Side-chain swaps in a minibinder against a YCII-related protein

The starting design is an 84-residue helical minibinder that lies across a loop-rich face of its target, a YCII-related domain-containing protein from Acidobacteriaceae. All structures and binding effects here are computed predictions, and nothing has been measured.

Target: MELMAHFFIKLIGPRPTFPFDMNESERALMTQHAQYFQERFNQRKVLIYGPVMDPQGPYGMGVLEVADDAEARGIMDADPSVVAGLNRYEMYPMKIGGAQASAV

Starting binder: SNDPWGLRDFLRFLKGFKDAEKIKRFIKLLQEVDLPPSAEKGIKEMKEALKDVDADKLSDEEIIKLFKKAKKKIEKLAEELEKQ

Predicted starting complex, target first:
């Protein structure tokens, strides 16, 4: 059986009103970011992702399923929004207690 | 462009504002933020609706009522746009 590691990702924007106040260059980066995450989702490297509407500032969340923390960091360091310095991320190891299909 | 951040997403964000402290902080942020032309319609409308509010001079109850009124304006805008 393959032994996989899981990581919780919090993707943090540049300001509390982001992304509602994006300019055109920021919007382009977020489009690239969304495509980048969709591709990792299609590869089964991302199990779930999406925005969290925190009133102190929306942020992105993701759960990665990867071989180890080096792979997880490699995925996040290559995110176009992180490369460009628009977003920063926090990453924490986690354990999956359960997952259900959603109506998404 | 395919922008996932629309008016309904802004309304979803607004649902999280339950207490006066968070509302006051957000009003002040709106008054200070420089919104580009590409900014989401709801945040632009809300900034305009709240531009002259002095949050520090209002009670918690007044701030909550004011914010609820502004949210209703955004909800009406969303309903009107969806009929088109």
């Amino acid at each position: 059986m393959e032994l996989m590691a899981h990581f919780f990702i919090k993707l943090i924007g540049p300001r509390p009103t982001f992304p509602f106040d994006m300019n055109e260059s920021e919007r382009a980066l977020m489009t690239q970011h969304a495509q980048y995450f969709q591709e990792r989702f299609n590869q089964r490297k991302v199990l779930i992702y999406g925005p969290v509407m925190d009133p102190q500032g929306p942020y992105g969340m993701g759960v990665l399923e990867v071989a180890d923390d080096a792979e997880a960091r490699g995925i996040m360091d290559a995110d176009p929004s992180v490369v460009a310095g628009l977003n920063r991320y926090e990453m924490y190891p986690m354990k999956i207690g359960g997952a259900q299909a959603s109506a998404v | 462009s395919n922008d996932p951040w629309g008016l309904r997403d802004f309304l979803r964000f607004l649902k999280g504002f339950k207490d006066a402290e968070k509302i006051k902080r957000f009003i002040k942020l709106l008054q200070e933020v420089d919104l580009p032309p590409s900014a989401e319609k709801g945040i632009k409308e809300m900034k305009e609706a709240l531009k002259d509010v002095d949050a520090d001079k209002l009670s918690d109850e007044e701030i909550i009522k004011l914010f609820k009124k502004a949210k209703k304006k955004i909800e009406k805008l969303a309903e009107e746009l969806e009929k088109q």

The binder's first helix lies along the target's M53 to P58 loop, with F13 reaching both that loop and target F20. Binder residues 35 to 40 run alongside target F20 to N23, and binder D3 forms a salt bridge with target R27. Every swap is in the binder, and each variant is built on and compared with the baseline, the best design so far.

1. W5->Y + G16->F is predicted to destabilize the complex severely. In the baseline, W5 rests against target P19, P51 and M53, while G16 just grazes target P55. The variant cannot be placed reliably, so its contacts are unknown, though a phenyl ring may need more room than the glycine leaves.

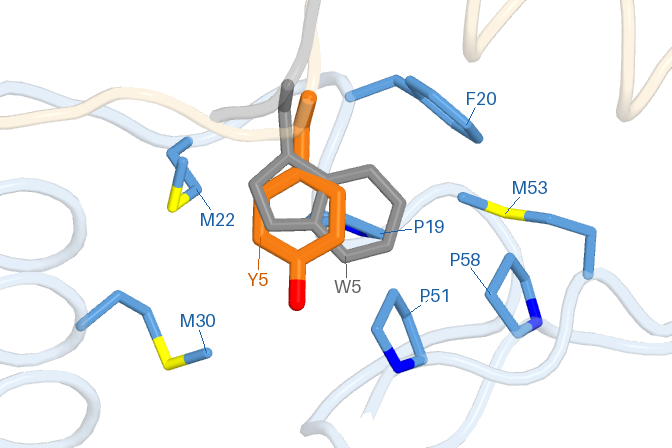
W5->Y near target P19, P51 and M53, with the old side chain in gray, the new one in orange and target residues in blue. Dashes in these pictures mark polar contacts in a single prediction; the description keeps to bonds found in a majority of the models.

2. D3->W + F17->Y is also predicted to be strongly destabilizing. No dependable binding mode emerges. Tryptophan cannot replace the aspartate's charge pairing with target R27, and tyrosine adds a hydroxyl to a ring that lay against target P55. Either could be responsible.

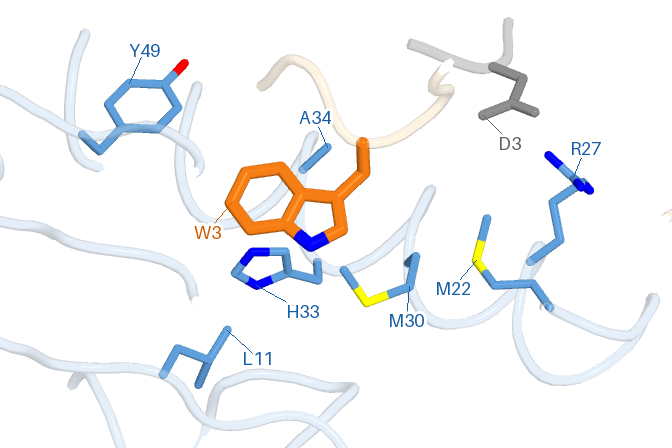
D3->W superimposed on the baseline pose, near target M22, R27 and M30.

3. W5->Y + K22->Q is predicted to stabilize the complex, and becomes the baseline. Y5 keeps target P19 and P51 and trades M53 for F20, while the neutral Q22 stays against target P55. The credit cannot be divided, but tyrosine is evidently acceptable at position 5, which casts suspicion on G16->F in variant 1.

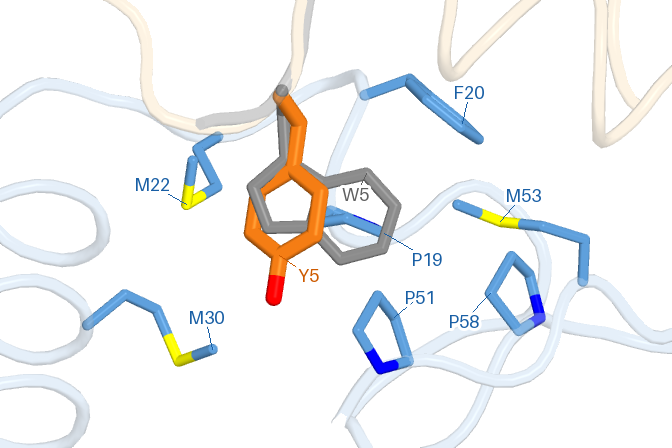
W5->Y among target P19, F20, P51 and M53.

4. With R12->N + F17->Y, predicted stability drops sharply. Y17 gains a hydrogen bond to the backbone of target P55, but binder Q22 loses touch with that proline, and the short N12 hardly reaches target M53. The lost packing may outweigh the new bond.

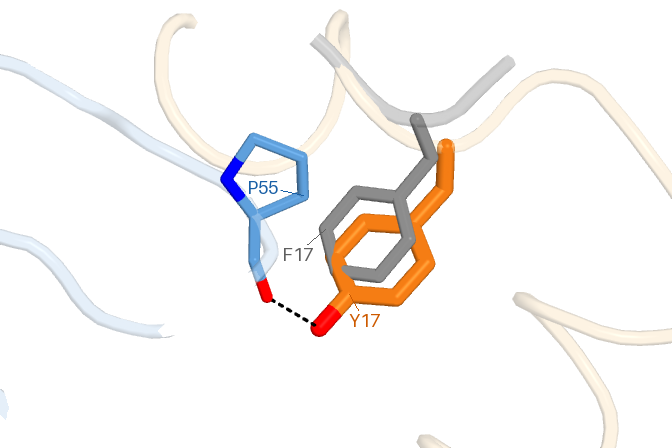
F17->Y beside target P55.

5. F17->Y + P36->F is predicted to destabilize the complex greatly. The baseline has F17 against target P55 and P36 against target D21 and N23, but the variant's placement is too uncertain to interpret. Replacing the proline could loosen its loop, although F17->Y is a recurring suspect.

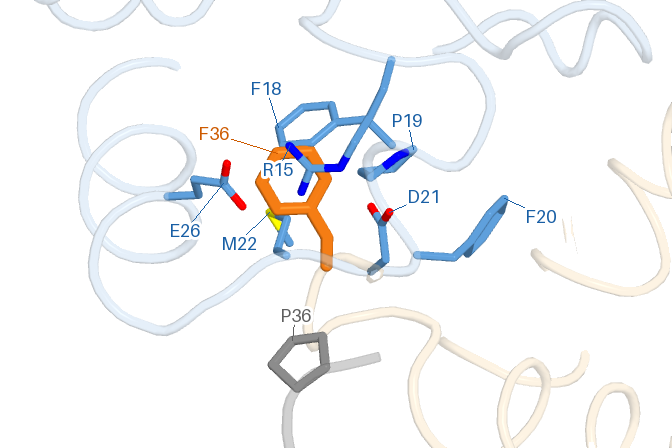
P36->F superimposed on the baseline pose, near target F20, D21 and M22.

6. R12->L + G16->S stabilizes the complex in the prediction and is carried forward as the new baseline. L12 keeps the contact with target M53, offering the methionine a nonpolar partner in place of a charged one. S16 meets target M53 and D54, where glycine only brushed P55. Serine may fill a small gap and also steady the helix, but neither swap is tested alone.

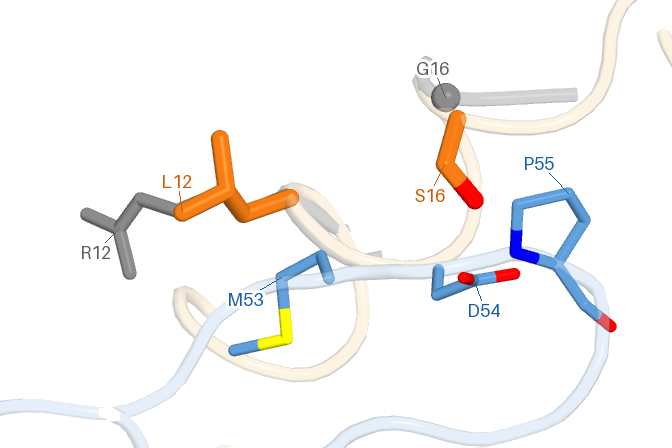
G16->S and R12->L beside target M53, D54 and P55.

7. L12->I + L29->Y is predicted to destabilize the complex. I12 still touches target M53, and Y29 reaches target T17 as well as P16, but binder S16 loses its contact with M53. Isoleucine branches close to the backbone and might disturb the fit of the first helix.

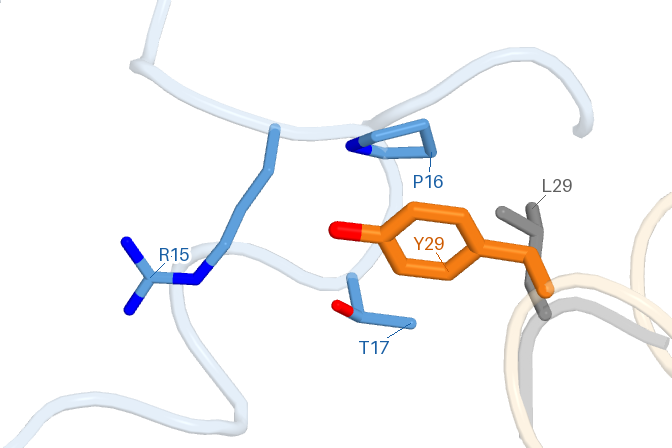
L29->Y next to target R15, P16 and T17.

8. The prediction for F10->M + V33->H is a less stable complex. M10 still meets target F20, though a flexible chain may match that ring less well than another ring does. H33 skims target T17, whereas valine skimmed both T17 and D21. These small differences do not settle the cause.

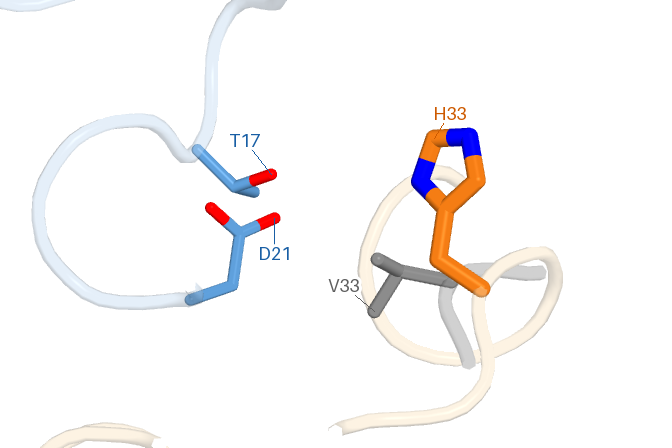
V33->H near target T17 and D21.

9. F13->Y + F26->L leaves predicted stability essentially unchanged, so the baseline stays. Y13 keeps the phenylalanine's contacts with target F20, M53, D54, P55 and P58, and adds a hydrogen bond to the P55 backbone. L26 gives up a marginal contact with target T17, while binder S16 trades packing against target M53 for a bond to its backbone. The extra hydrogen bonds bring no net gain.

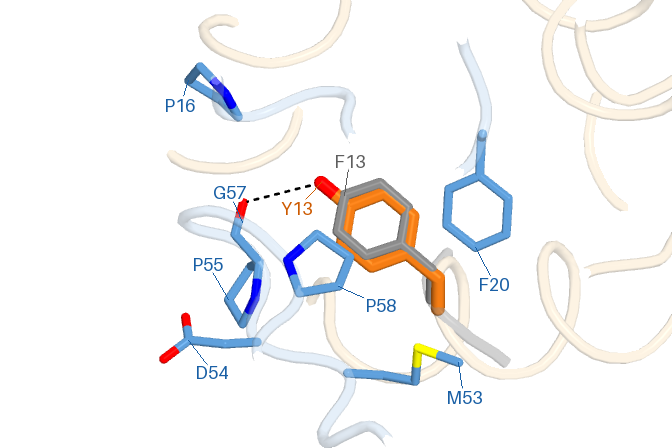
F13->Y among target F20, M53, D54, P55 and P58.

10. F13->M + S16->Q is expected to destabilize the complex. M13 loses target D54, and Q16 leaves target M53 and D54 for P55, which binder Q22 no longer touches. Methionine probably covers this patch less fully than a ring, and glutamine may be too long for the serine's niche.

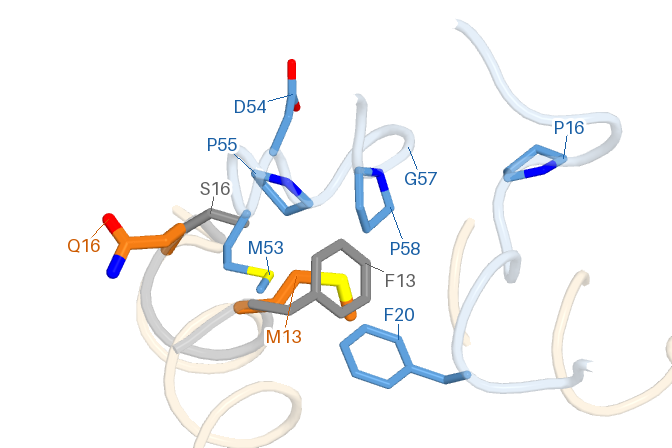
F13->M and S16->Q with target F20 and the M53 to P58 loop.

11. S16->K + A39->S gives a large predicted destabilization. K16 lies against target P55 instead of M53 and D54, and forms no salt bridge with the aspartate. S39 has the same faint contacts with target F20, D21 and M22 as alanine, so the lysine is the likelier cause.

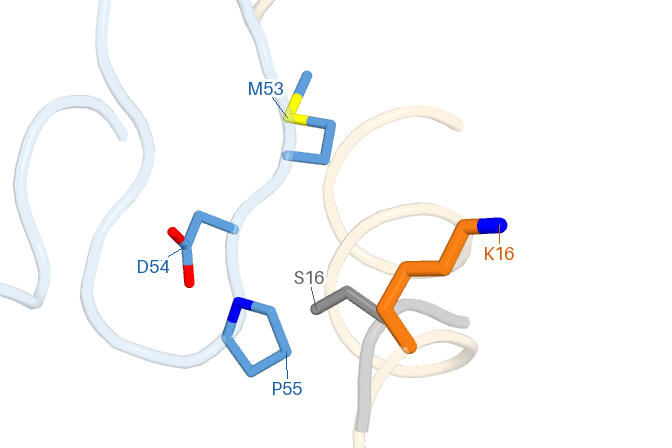
S16->K beside target M53, D54 and P55.

12. F13->K + S38->R is predicted to destabilize the complex heavily. The binder adopts a different pose, with K13 against target D77 and R38 just reaching target G85. Gone are F13's broad, largely nonpolar contact and S38's hydrogen bonds to target M22 and R27. Long, positively charged side chains seem poor substitutes for these anchors.

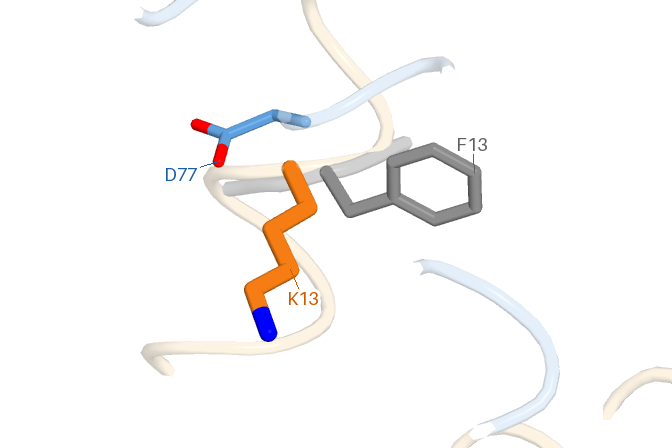
F13->K near target D77, with the two binders superimposed.

13. For D3->S + S16->Y, the modelled effect is destabilizing. S3 still hydrogen bonds to target R27, but the charge pairing is lost. Y16 gives up target M53 and D54 and only grazes P55, again suggesting that large side chains do not fit there.

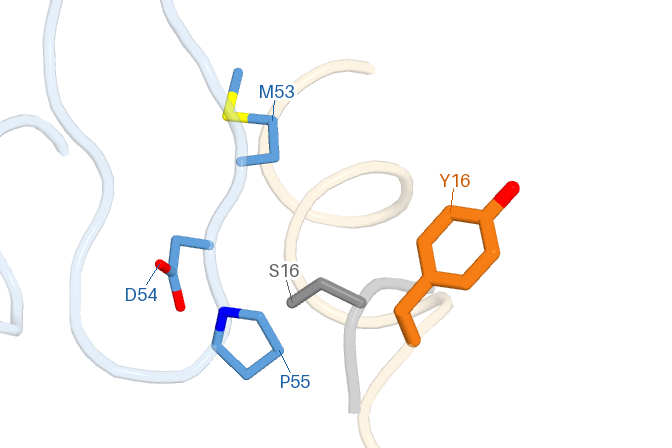
S16->Y near target M53, D54 and P55.

14. F17->Y + L35->E is predicted to make the complex much less stable. Y17 again bonds to the backbone of target P55, and binder S16 loses target M53 while picking up P55. L35 rested against target D21, but E35 makes no lasting contact, perhaps because the two acids repel. All four variants carrying Y17 fare badly, though each includes a second swap.

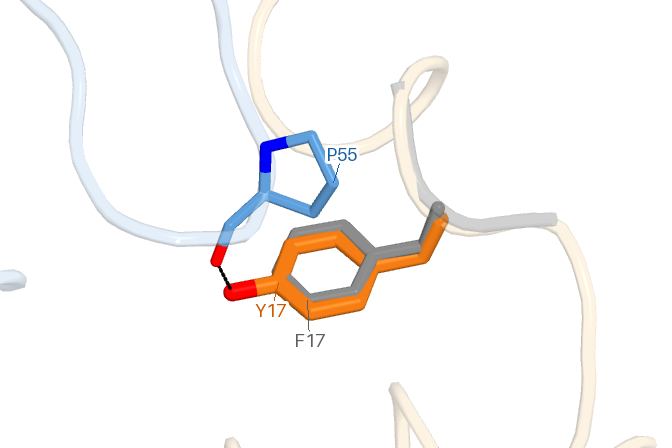
F17->Y next to target P55.

15. A large loss of predicted stability follows P36->L + A39->Y. L36 lets go of target D21 and N23, while the bulky Y39 presses against target M22 and N23. Farther along the binder, D3 loses its salt bridge and Y5 loses target P19 and P51. The tyrosine may act as a wedge that lifts the binder's N-terminal end away.

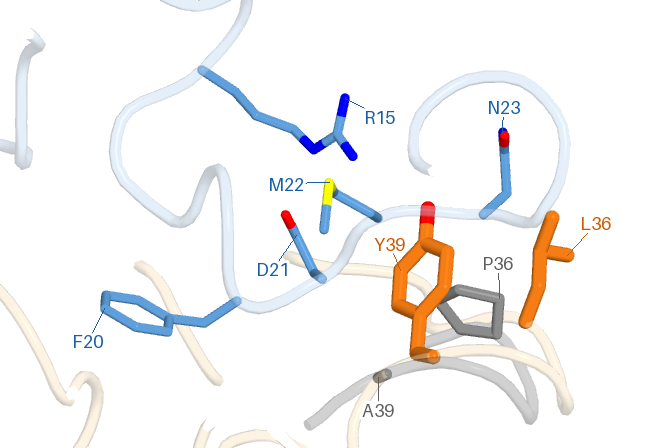
A39->Y and P36->L along target F20, D21, M22 and N23.

16. F13->Y + P36->N is predicted to be about neutral, and the baseline is kept. Y13 again adds its bond to the target P55 backbone, while N36 bonds to the backbone of target D21 and stays against N23. Small gains at target T17 and D21 may offset the loss of both links to target R27, from binder D3 and S38. Proline is apparently not essential at position 36.

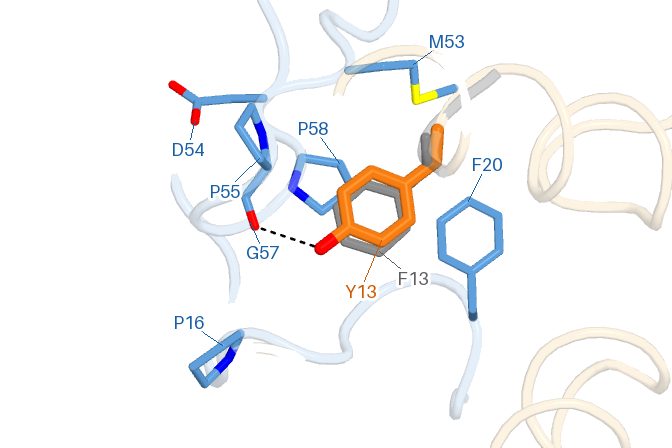
F13->Y between target F20 and the M53 to P58 loop.

17. S16->R + S38->L strongly destabilizes the modelled complex. No trustworthy pose is found. Both swaps enlarge a serine that sat close to the target, and leucine has no hydroxyl to bond with the backbone of target M22, so crowding and a lost hydrogen bond are both plausible.

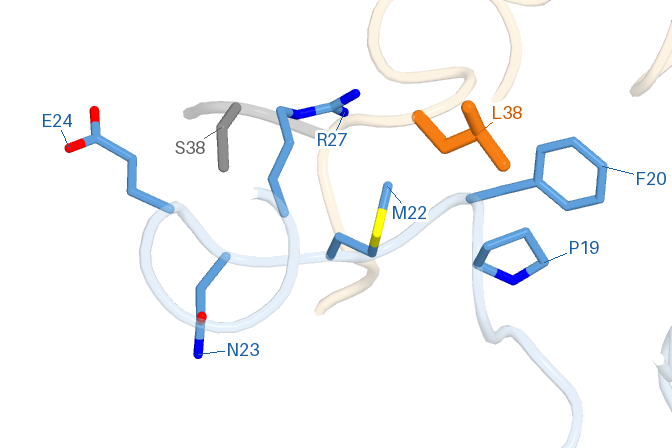
S38->L superimposed on the baseline pose, near target M22, N23 and R27.

18. Y5->W + L12->R, which restores two starting residues, is predicted to destabilize the complex. W5 touches target F20 and M53 in addition to P19 and P51, and R12 still meets target M53, so lost contacts do not explain the result. With S16 and Q22 unchanged, at least one of Y5 and L12 must be contributing to the baseline's advantage.

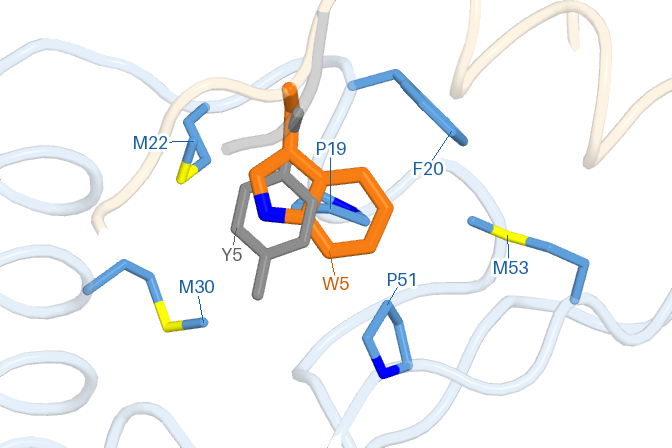
Y5->W among target P19, F20, P51 and M53.

The best design is variant 6, which carries W5->Y + R12->L + G16->S + K22->Q. It has a confidently modelled interface and is predicted to form a far more stable complex than the starting design.

Final binder: SNDPYGLRDFLLFLKSFKDAEQIKRFIKLLQEVDLPPSAEKGIKEMKEALKDVDADKLSDEEIIKLFKKAKKKIEKLAEELEKQ

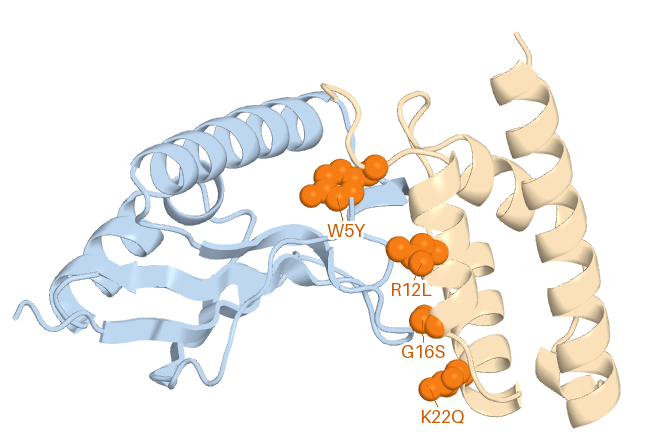
The final complex, with the target in pale blue, the binder in pale orange and the changed side chains as orange spheres.

Since the swaps come in pairs, preferences at single positions are inferences. The predictions favor an aromatic ring, F or Y, at binder position 13 to span target F20 and the M53 to P58 loop. Around it they favor Y5 against target P19 and P51, L12 against M53, and a small serine at 16 beside M53 and D54. Binder F10 covers target F20, while F17 and Q22 flank target P55.

On the other side of the interface, the favored design keeps D3 paired with target R27, a nonpolar L35 by target D21, P or N at 36, and a small A39. Binder S38 hydrogen bonds to the backbone of target M22, and the backbone of binder E40 to that of target F20.

The predictions argue against long or bulky side chains at 16, 38 and 39, lysine at 13, tyrosine at 17 and an acid at 35. This target appears to reward a close fit over its nonpolar loop residues more than added bulk or extra hydrogen bonds.